The target was glycolate oxidase subunit GlcE from Alphaproteobacteria, possibly a single domain of it.

Target sequence: MKHAGPAALDALAPLLEAIRARPGLTERKPGVFYRKHQAWLHFHEDPAGLFADLKVEGDWKRFDVTDAAGGVALVACLDAEIGA

Starting antibody Fv, numbered sequentially along each chain: VH: QVQLVESGGGLVKPGGSLRLSCAASGFTFSDSWMTWIRQAPGQGLEWVSYISVGSTVIYYADSVKGRFTISRDNAKNSLFLQMNSLRVEDTAVYYCARNGSGSDFPVWGQGTTVTVSS VL: DIQMTQSPSSLSASVGDRVTITCRASQSILDFLNWYQQKPGKAPKLLIYAASKLQSGVPSRFSGSGSGTDFTLTISSLQPEDFATYYCQQGVFQPPYTFGQGTRLEIK

Structure prediction before any mutation:
């Protein structure tokens, strides 16, 4: 599994636009988000699919975001962490 | 003024082919994802296909996959839909639409009519 | 695919009435729900995006609410120009982006 490249990030564009709309995030590189000056969310690609790693209570939690249901789970978790 | 104008519709027999065009003006076409949406007579709206700015991301509805090909020419501000192996159920008004940032469709053309009939 | 079900299929109302139309998704779509108005012979027009955000140029009598699976479009005081067909559409992350079957709003 490797960091998502340009083509993988293009395929994730609808999800990435939704994430960019959330407050308090800094996208230092395409698909790599910081919150409170710490690496917080980034994306990977693999022959098995597309994956997001979100920092939850000091640990990385992995979401399969290949389909819409996984993207929904990620955004729901992300919103809970932001405190919305 | 933002505008999308479709053309290329017509009457065709089952198994035939048509190529639809959509001419864009009034916005930066090369920065926008573009979509085809169709509406069969007296029916609702069906999403057909979209294409990213560099044509690197393309997706088709299962109902048209393998028969339709979406493409774009950013230099000519034009979107295309090549439709092969047409079926009676492909009969519809075909709309060109500009994607919004939230997978909404804020801009539509007025449509071009495709009729597939023996 | 995510199925979108609108209710009712058709509705008769008078000018000045408050009208509500509902849309239900077969799975959670968070707030990625859009509403469109379509008049005969015309292309659809975006009214509401992100479940509740009013598109520029759309009158404030239109409003949207809901999240998850259940959504509502409301017209607070129906005007003559509001007689049309209304569609909901989910735009959640990965295609296909499916539409509801439509709700036809007719003059009583």
């Amino acid at each position: 599994m490797k960091h998502a490249g340009p083509a993988a990030l293009d395929a994730l564009a609808p999800l990435l636009e939704a994430i960019r709309a959330r407050p308090g995030l800094t996208e230092r590189k395409p698909g790599v988000f910081y919150r409170k000056h710490q690496a917080w969310l980034h994306f990977h690609e693999d022959p098995a699919g597309l994956f997001a790693d979100l920092k939850v209570e000091g640990d990385w939690k992995r979401f399969d975001v290949t389909d819409a249901a996984g993207g929904v789970a990620l955004v729901a978790c992300l919103d809970a962490e932001i405190g919305a | 003024q933002v505008q999308l104008v479709e053309s290329g519709g017509g009457l065709v027999k089952p198994g035939g082919s048509l190529r639809l065009s959509c001419a864009a003006s009034g916005f930066t076409f090369s920065d926008s994802w573009m979509t085809w949406i169709r509406q069969a007579p007296g029916q609702g709206l069906e999403w057909v296909s979209y294409i990213s700015v560099g044509s690197t991301v393309i997706y088709y509805a299962d109902s048209v996959k393998g028969r339709f090909t979406i493409s774009r020419d950013n230099a000519k501000n034009s979107l295309f839909l090549q439709m092969n192996s047409l079926r009676v159920e492909d009969t519809a008004v075909y709309y060109c639409a500009r994607n919004g940032s939230g997978s909404d469709f804020p801009v539509w053309g007025q449509g071009t009519t495709v009729t597939v009939s023996s | 695919d995510i199925q979108m079900t609108q209710s009712p299929s058709s509705l008769s109302a008078s000018v000045g009435d408050r009208v509500t139309i509902t849309c239900r998704a077969s799975q959670s779509i968070l707030d990625f729900l859009n509403w469109y108005q379509q008049k005969p012979g015309k292309a659809p027009k975006l009214l509401i995006y992100a479940a509740s955000k009013l598109q520029s140029g759309v009158p404030s009598r239109f409003s949207g609410s809901g999240s998850g699976t259940d959504f509502t479009l409301t017209i607070s005081s129906l005007q003559p120009e509001d007689f049309a067909t209304y569609y909901c559409q989910q735009g959640v992350f990965q295609p296909p982006y499916t539409f509801g079957q439509g709700t036809r709003l007719e003059i009583k």

Every structure and outcome described here was computed, and none rests on a binding measurement.

## Round 1

Light-chain Q94T and Y97W altered CDR-L3, where Q94 had rested against target D67 and A68 and Y97 had grazed P14. In the model, binding moved upward from the start, and both changes were kept.

T94 made only faint contact and W97 none that persisted, but heavy-chain S52 gained a hydrogen bond to target D10, while light-chain V92 reached A68 and F93 reached P14. The benefit may therefore have been indirect.

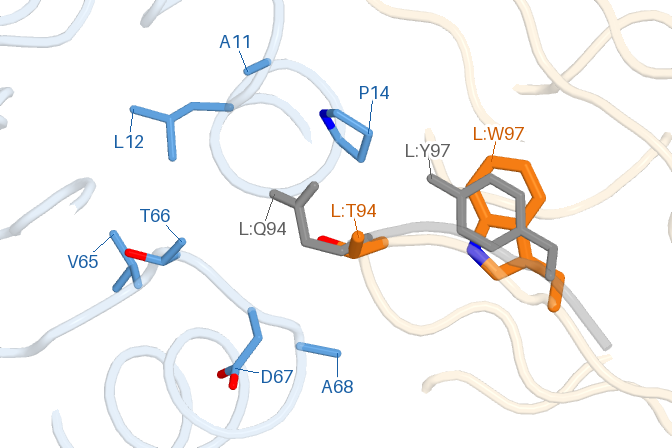
Light-chain Q94T and Y97W near target P14, D67 and A68, with old side chains gray, new ones orange and target residues blue. In every panel, a dashed line is a polar contact in that particular model; the discussion ignores those that don't recur across predictions.

## Round 2

Heavy-chain S52Y replaced the CDR-H2 serine that hydrogen-bonded to target D10. The variant was predicted to bind better and became the best design so far.

Y52 lay against target D10 and A13, and light-chain T94 gained contact with A68. Both hydrogen bonds to D10, from heavy-chain positions 52 and 56, disappeared. Covering the helix with a broad ring probably outweighed their loss.

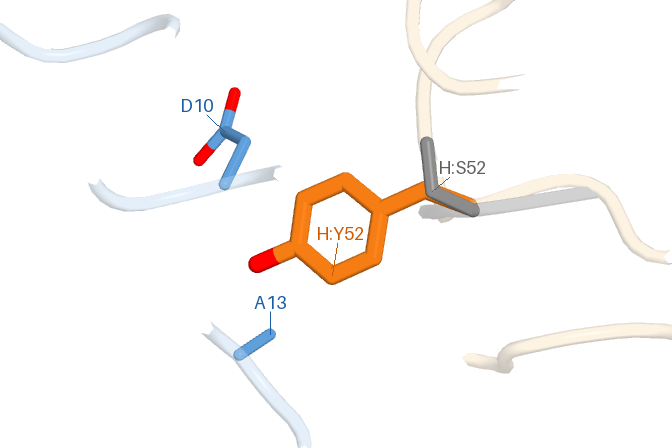
Heavy-chain S52Y beside target D10 and A13.

## Round 3

Heavy-chain V53R and V57A followed in the same loop. V53 had no lasting target contact, whereas V57 touched target D10 and A11. The prediction placed the pair above the best design so far, and both were carried forward.

R53 also stayed clear of the target, and A57 retained only A11, but heavy-chain T56 settled against D10 and recovered its hydrogen bond. The smaller alanine may have made room, although its contribution could not be separated from the arginine's.

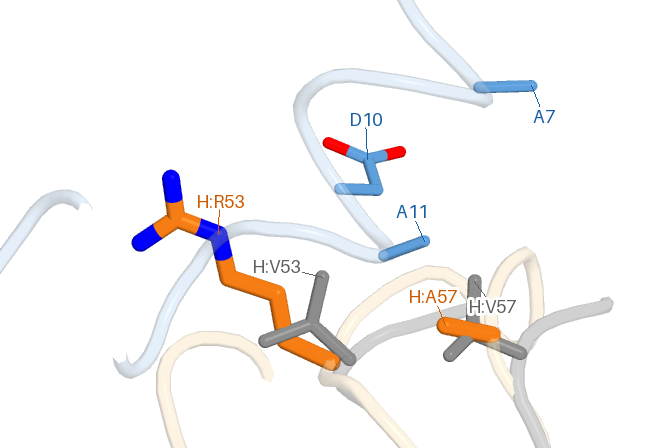
Heavy-chain V53R and V57A near target A7, D10 and A11.

## Round 4

Light-chain T94K and W97F replaced residues that lay against target D67 and brushed P14, respectively. Next to the best design so far, the variant was predicted to bind far worse, and it was discarded.

K94 hydrogen-bonded to the backbone of target A11 and touched D67 and A68, while F97 met P14. However, heavy-chain A57 shifted from A11 to D10, T56 loosened against D10, and S101 left E17. The new light-chain contacts may have come at the expense of the heavy chain's fit.

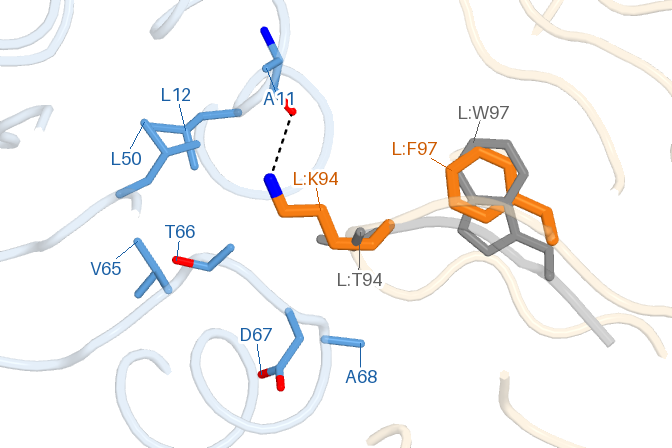
Light-chain T94K and W97F near target A11, D67 and A68.

## Round 5

Heavy-chain Y50A removed a ring that skimmed target P14, and T56V removed the hydroxyl bonded to D10. Modelled binding fell sharply, and neither change was kept.

A50 made no stable contact, and V56 lay against target A7 instead of D10. Heavy-chain R53 formed a salt bridge with D10, but W33 and S101 lost E17. Valine resembles threonine in shape but cannot donate a side-chain hydrogen bond, a plausible cost alongside the space left by the tyrosine.

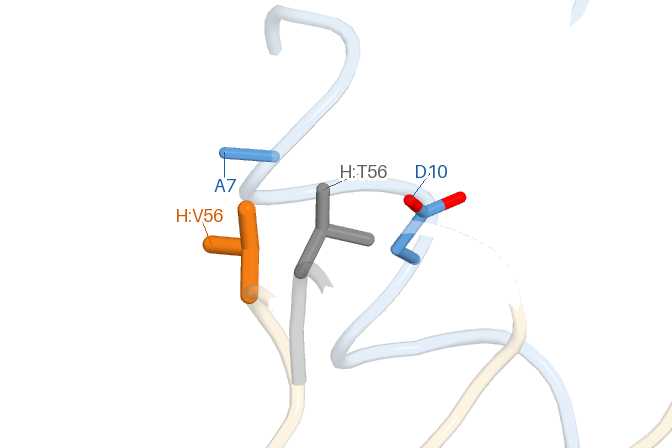
Heavy-chain T56V beside target A7 and D10.

## Round 6

Heavy-chain A57R and Y59K introduced positive charges where A57 sat against target A11 and Y59 just reached it. The variant was dropped, with far weaker predicted binding.

The model could not place the antibody reliably, leaving the new contacts unknown. Long, charged side chains were probably ill suited to the small, nonpolar A11.

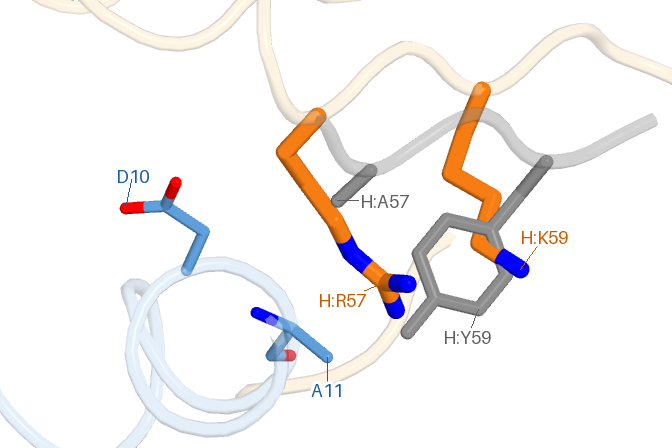
Heavy-chain A57R and Y59K near target D10 and A11.

## Round 7

Heavy-chain G54T was combined with light-chain V92P. G54 had no persistent target contact, while V92 touched target A68 and V72. The calculation put this variant ahead, making it the best design so far.

T54 added a hydrogen bond to target D10. P92 kept only V72, but light-chain L30 gained A76 and F93 gained P14. An extra donor for the aspartate and a stiffer CDR-L3 could each have helped.

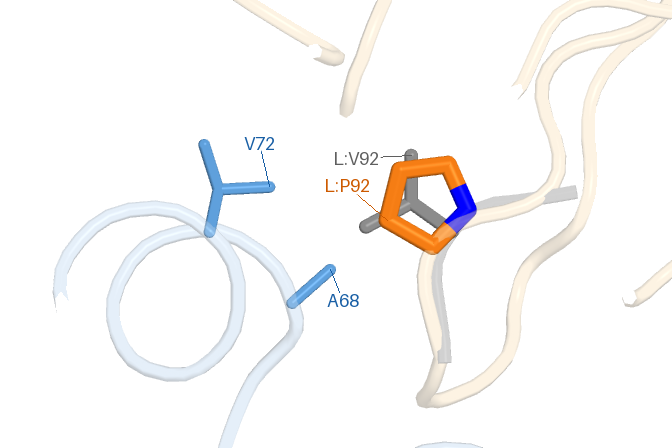
Light-chain V92P beside target A68 and V72.

## Round 8

Heavy-chain Y52R and light-chain F93H replaced two aromatic residues. Y52 covered target D10 and A13, and F93 nestled among P14, L15, A18, G71, V72 and V75. Compared with the best design so far, the variant was expected to bind much less well and was rejected.

No dependable binding arrangement emerged. The smaller, more polar histidine probably suited the hydrophobic pocket poorly, although losing the tyrosine may also have mattered.

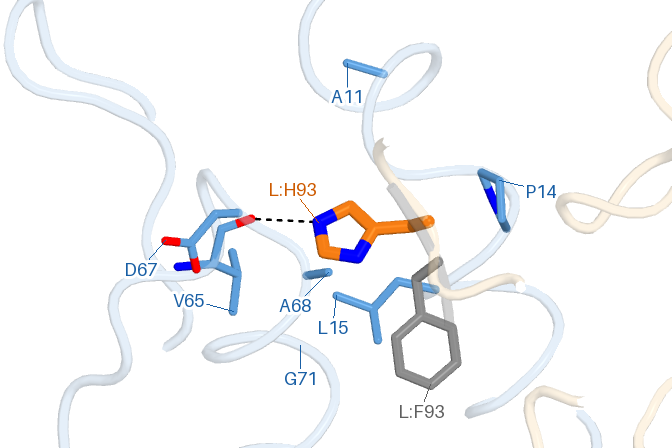
Light-chain F93H near target P14, L15 and G71.

## Round 9

Light-chain L30F and P92L enlarged two hydrophobic residues. L30 lay along target V72, V75 and A76, and P92 also touched V72. Computed binding declined steeply, so both changes were set aside.

The complex was too uncertain for contacts to be assigned. Two bulkier side chains converging on V72 may have crowded the helix.

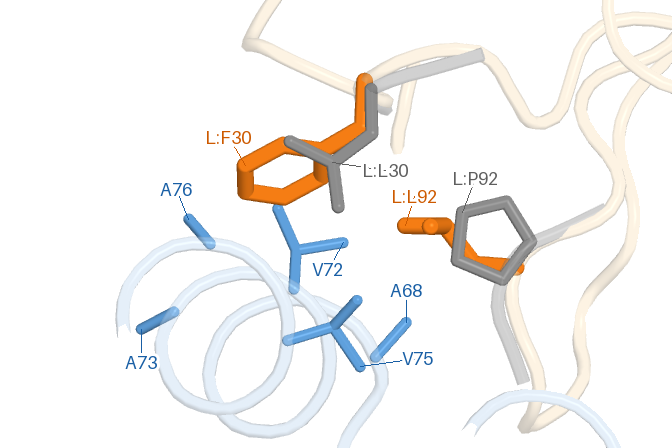
Light-chain L30F and P92L near target V72, V75 and A76, with the variant superimposed on the earlier design's pose.

## Round 10

Heavy-chain Y52T and T54S shrank the residue covering target D10 and A13 and the one hydrogen-bonded to D10. The variant was not retained, as its predicted binding was far poorer.

T52 touched only D10, and S54 scarcely reached it. Heavy-chain W33 lost P14 and E17, and T56 loosened against D10. A new salt bridge from R53 to D10 apparently could not make up for the thinner coverage of this helix.

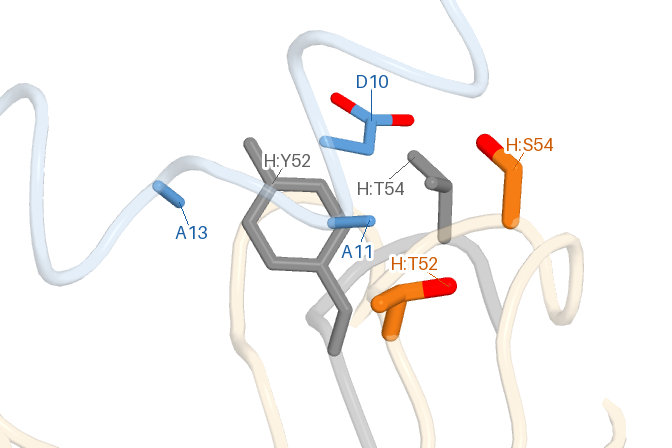
Heavy-chain Y52T and T54S beside target D10 and A13.

## Round 11

Light-chain S28D and F32N altered CDR-L1, where S28 grazed target V72 and F32 rested on A18. The prediction placed the variant about level with the best design so far, which stayed unchanged.

D28 lay against V72, while N32 had no lasting contact. Light-chain T94 gained A68 and F93 lost P14. Either the F32 ring contributed little, or the gains offset its removal.

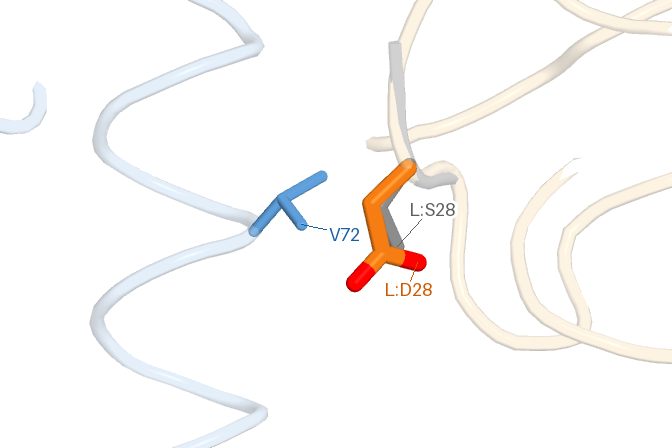
Light-chain S28D beside target V72.

## Round 12

Heavy-chain Y52P and light-chain F93D again replaced the rings over target D10 and A13 and in the pocket around L15 and V75. The variant was predicted to bind far worse than the best design so far and was abandoned.

The model found no convincing placement. Burying a carboxylate among nonpolar residues would be costly, and proline may also have distorted CDR-H2.

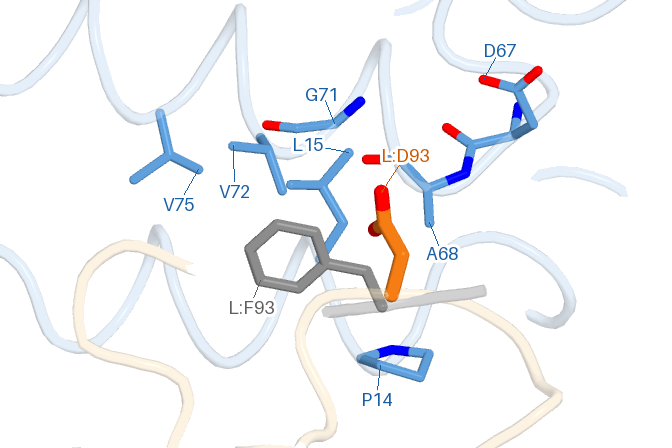
Light-chain F93D near target L15, V72 and V75.

## Round 13

Heavy-chain T56K and light-chain F32D replaced a hydrogen-bond donor to target D10 and the ring on A18. In the model, binding dropped a long way, and the pair was not adopted.

No reliable contacts could be read. Lysine could in principle pair with D10, but may have been too long to take threonine's place. Since removal of the F32 ring had been tolerated in round 11, the lysine or the aspartate's charge seemed the likelier cause.

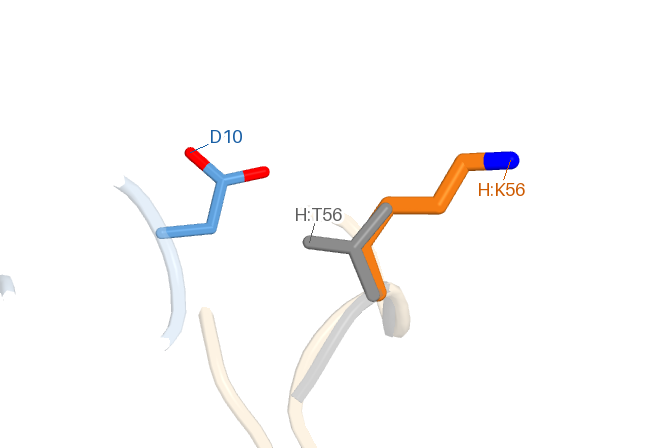
Heavy-chain T56K beside target D10, with the variant superimposed on the earlier design's pose.

## Round 14

Light-chain P92Y and T94H put aromatic rings on either side of F93, where P92 touched target V72 and T94 touched D67. This variant was also dropped, with much weaker computed binding.

Its position on the target was unresolved. In keeping with rounds 4 and 9, larger neighbours may have kept F93 from seating well.

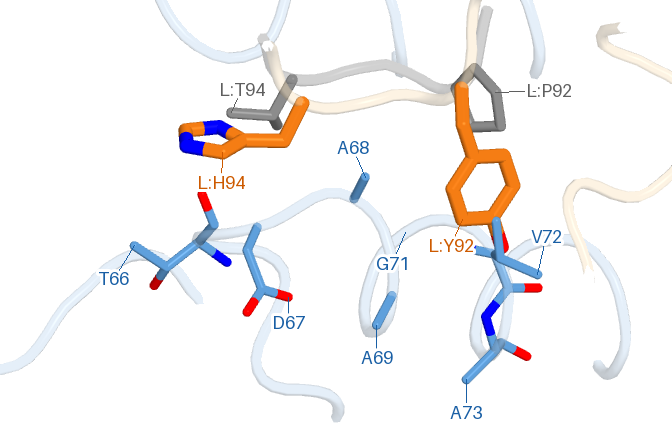
Light-chain P92Y and T94H near target D67, A68 and V72, with the variant superimposed on the earlier design's pose.

## Round 15

Heavy-chain A57T alone replaced the alanine against target A11. The prediction put it far below the best design so far, and the alanine stayed.

T57 still touched A11, but heavy-chain T56 no longer packed against D10. This mirrored round 3, when that contact appeared as valine gave way to alanine. A branched side chain here probably hindered its neighbour, although so small a contact difference did not fully explain the large decline.

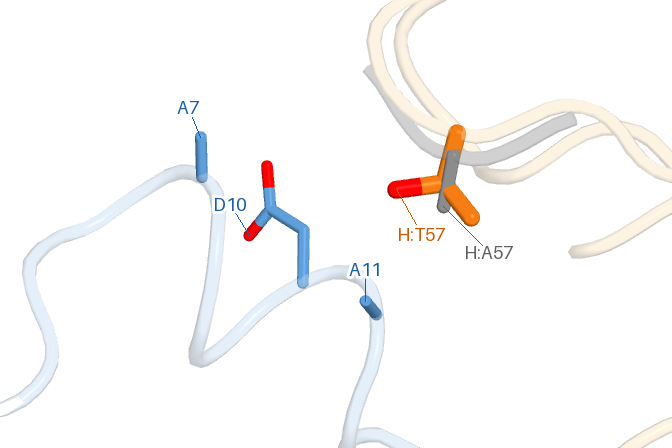
Heavy-chain A57T near target A7, D10 and A11.

## Round 16

Heavy-chain Y52S restored the original serine in place of the ring over target D10 and A13, while light-chain L30Q replaced the leucine along V72, V75 and A76. Against the best design so far, predicted binding was far worse, and both changes were discarded.

S52 hydrogen-bonded to D10, and Q30 to D79 and the backbone of A76. However, Q30 did not cover V72 or V75, and light-chain F32 and T94 lost A18 and D67. The added hydrogen bonds seemed a poor exchange for nonpolar packing.

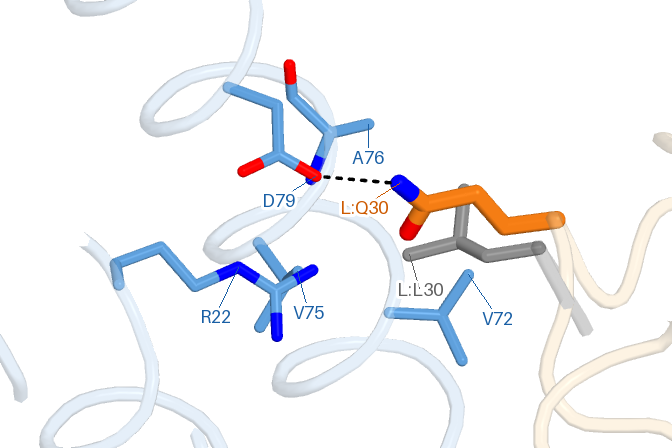
Light-chain L30Q near target V72, V75, A76 and D79.

## The final design

The design from round 7 was the best overall, with a confidently modelled interface and far better predicted binding than the start. It carried heavy-chain S52Y, V53R, G54T and V57A, and light-chain V92P, Q94T and Y97W.

Final sequence: VH: QVQLVESGGGLVKPGGSLRLSCAASGFTFSDSWMTWIRQAPGQGLEWVSYIYRTSTAIYYADSVKGRFTISRDNAKNSLFLQMNSLRVEDTAVYYCARNGSGSDFPVWGQGTTVTVSS VL: DIQMTQSPSSLSASVGDRVTITCRASQSILDFLNWYQQKPGKAPKLLIYAASKLQSGVPSRFSGSGSGTDFTLTISSLQPEDFATYYCQQGPFTPPWTFGQGTRLEIK

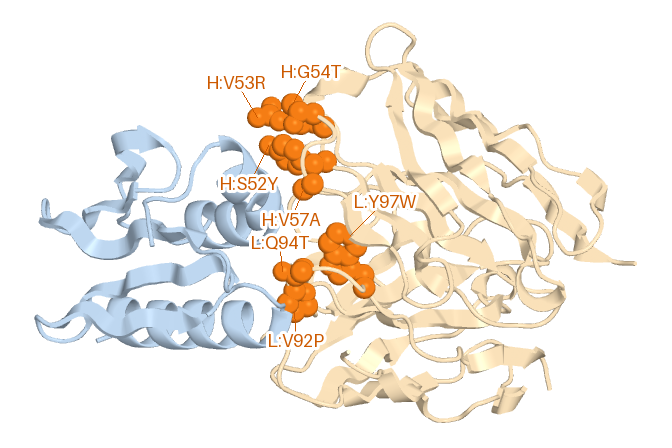
The whole final complex, with the target pale blue, the binder pale orange and side chains that differ from the start as orange spheres.

The predictions favored a binder that spanned two helices of the target. On the first, they favored aromatic cover from heavy-chain W33 over A13, P14 and E17 and from Y52 over D10 and A13. Short hydroxyl donors, heavy-chain T54 and T56, suited D10, and heavy-chain position 57 did best with a small alanine against A11.

Between the helices, the favored designs placed light-chain F93 in the hydrophobic pocket lined by target L15, A18, G71, V72 and V75, flanked by compact P92 and T94. Light-chain L30 covered V72, V75 and A76 on the second helix, while F32 appeared more replaceable.

The predictions argued against larger side chains at heavy-chain 57, bulk beside light-chain F93, polar residues in its place, and trading close packing for extra hydrogen bonds or salt bridges. Only heavy-chain S52Y and A57T were tested alone, so the other preferences remained inferences from paired changes and modelled contacts.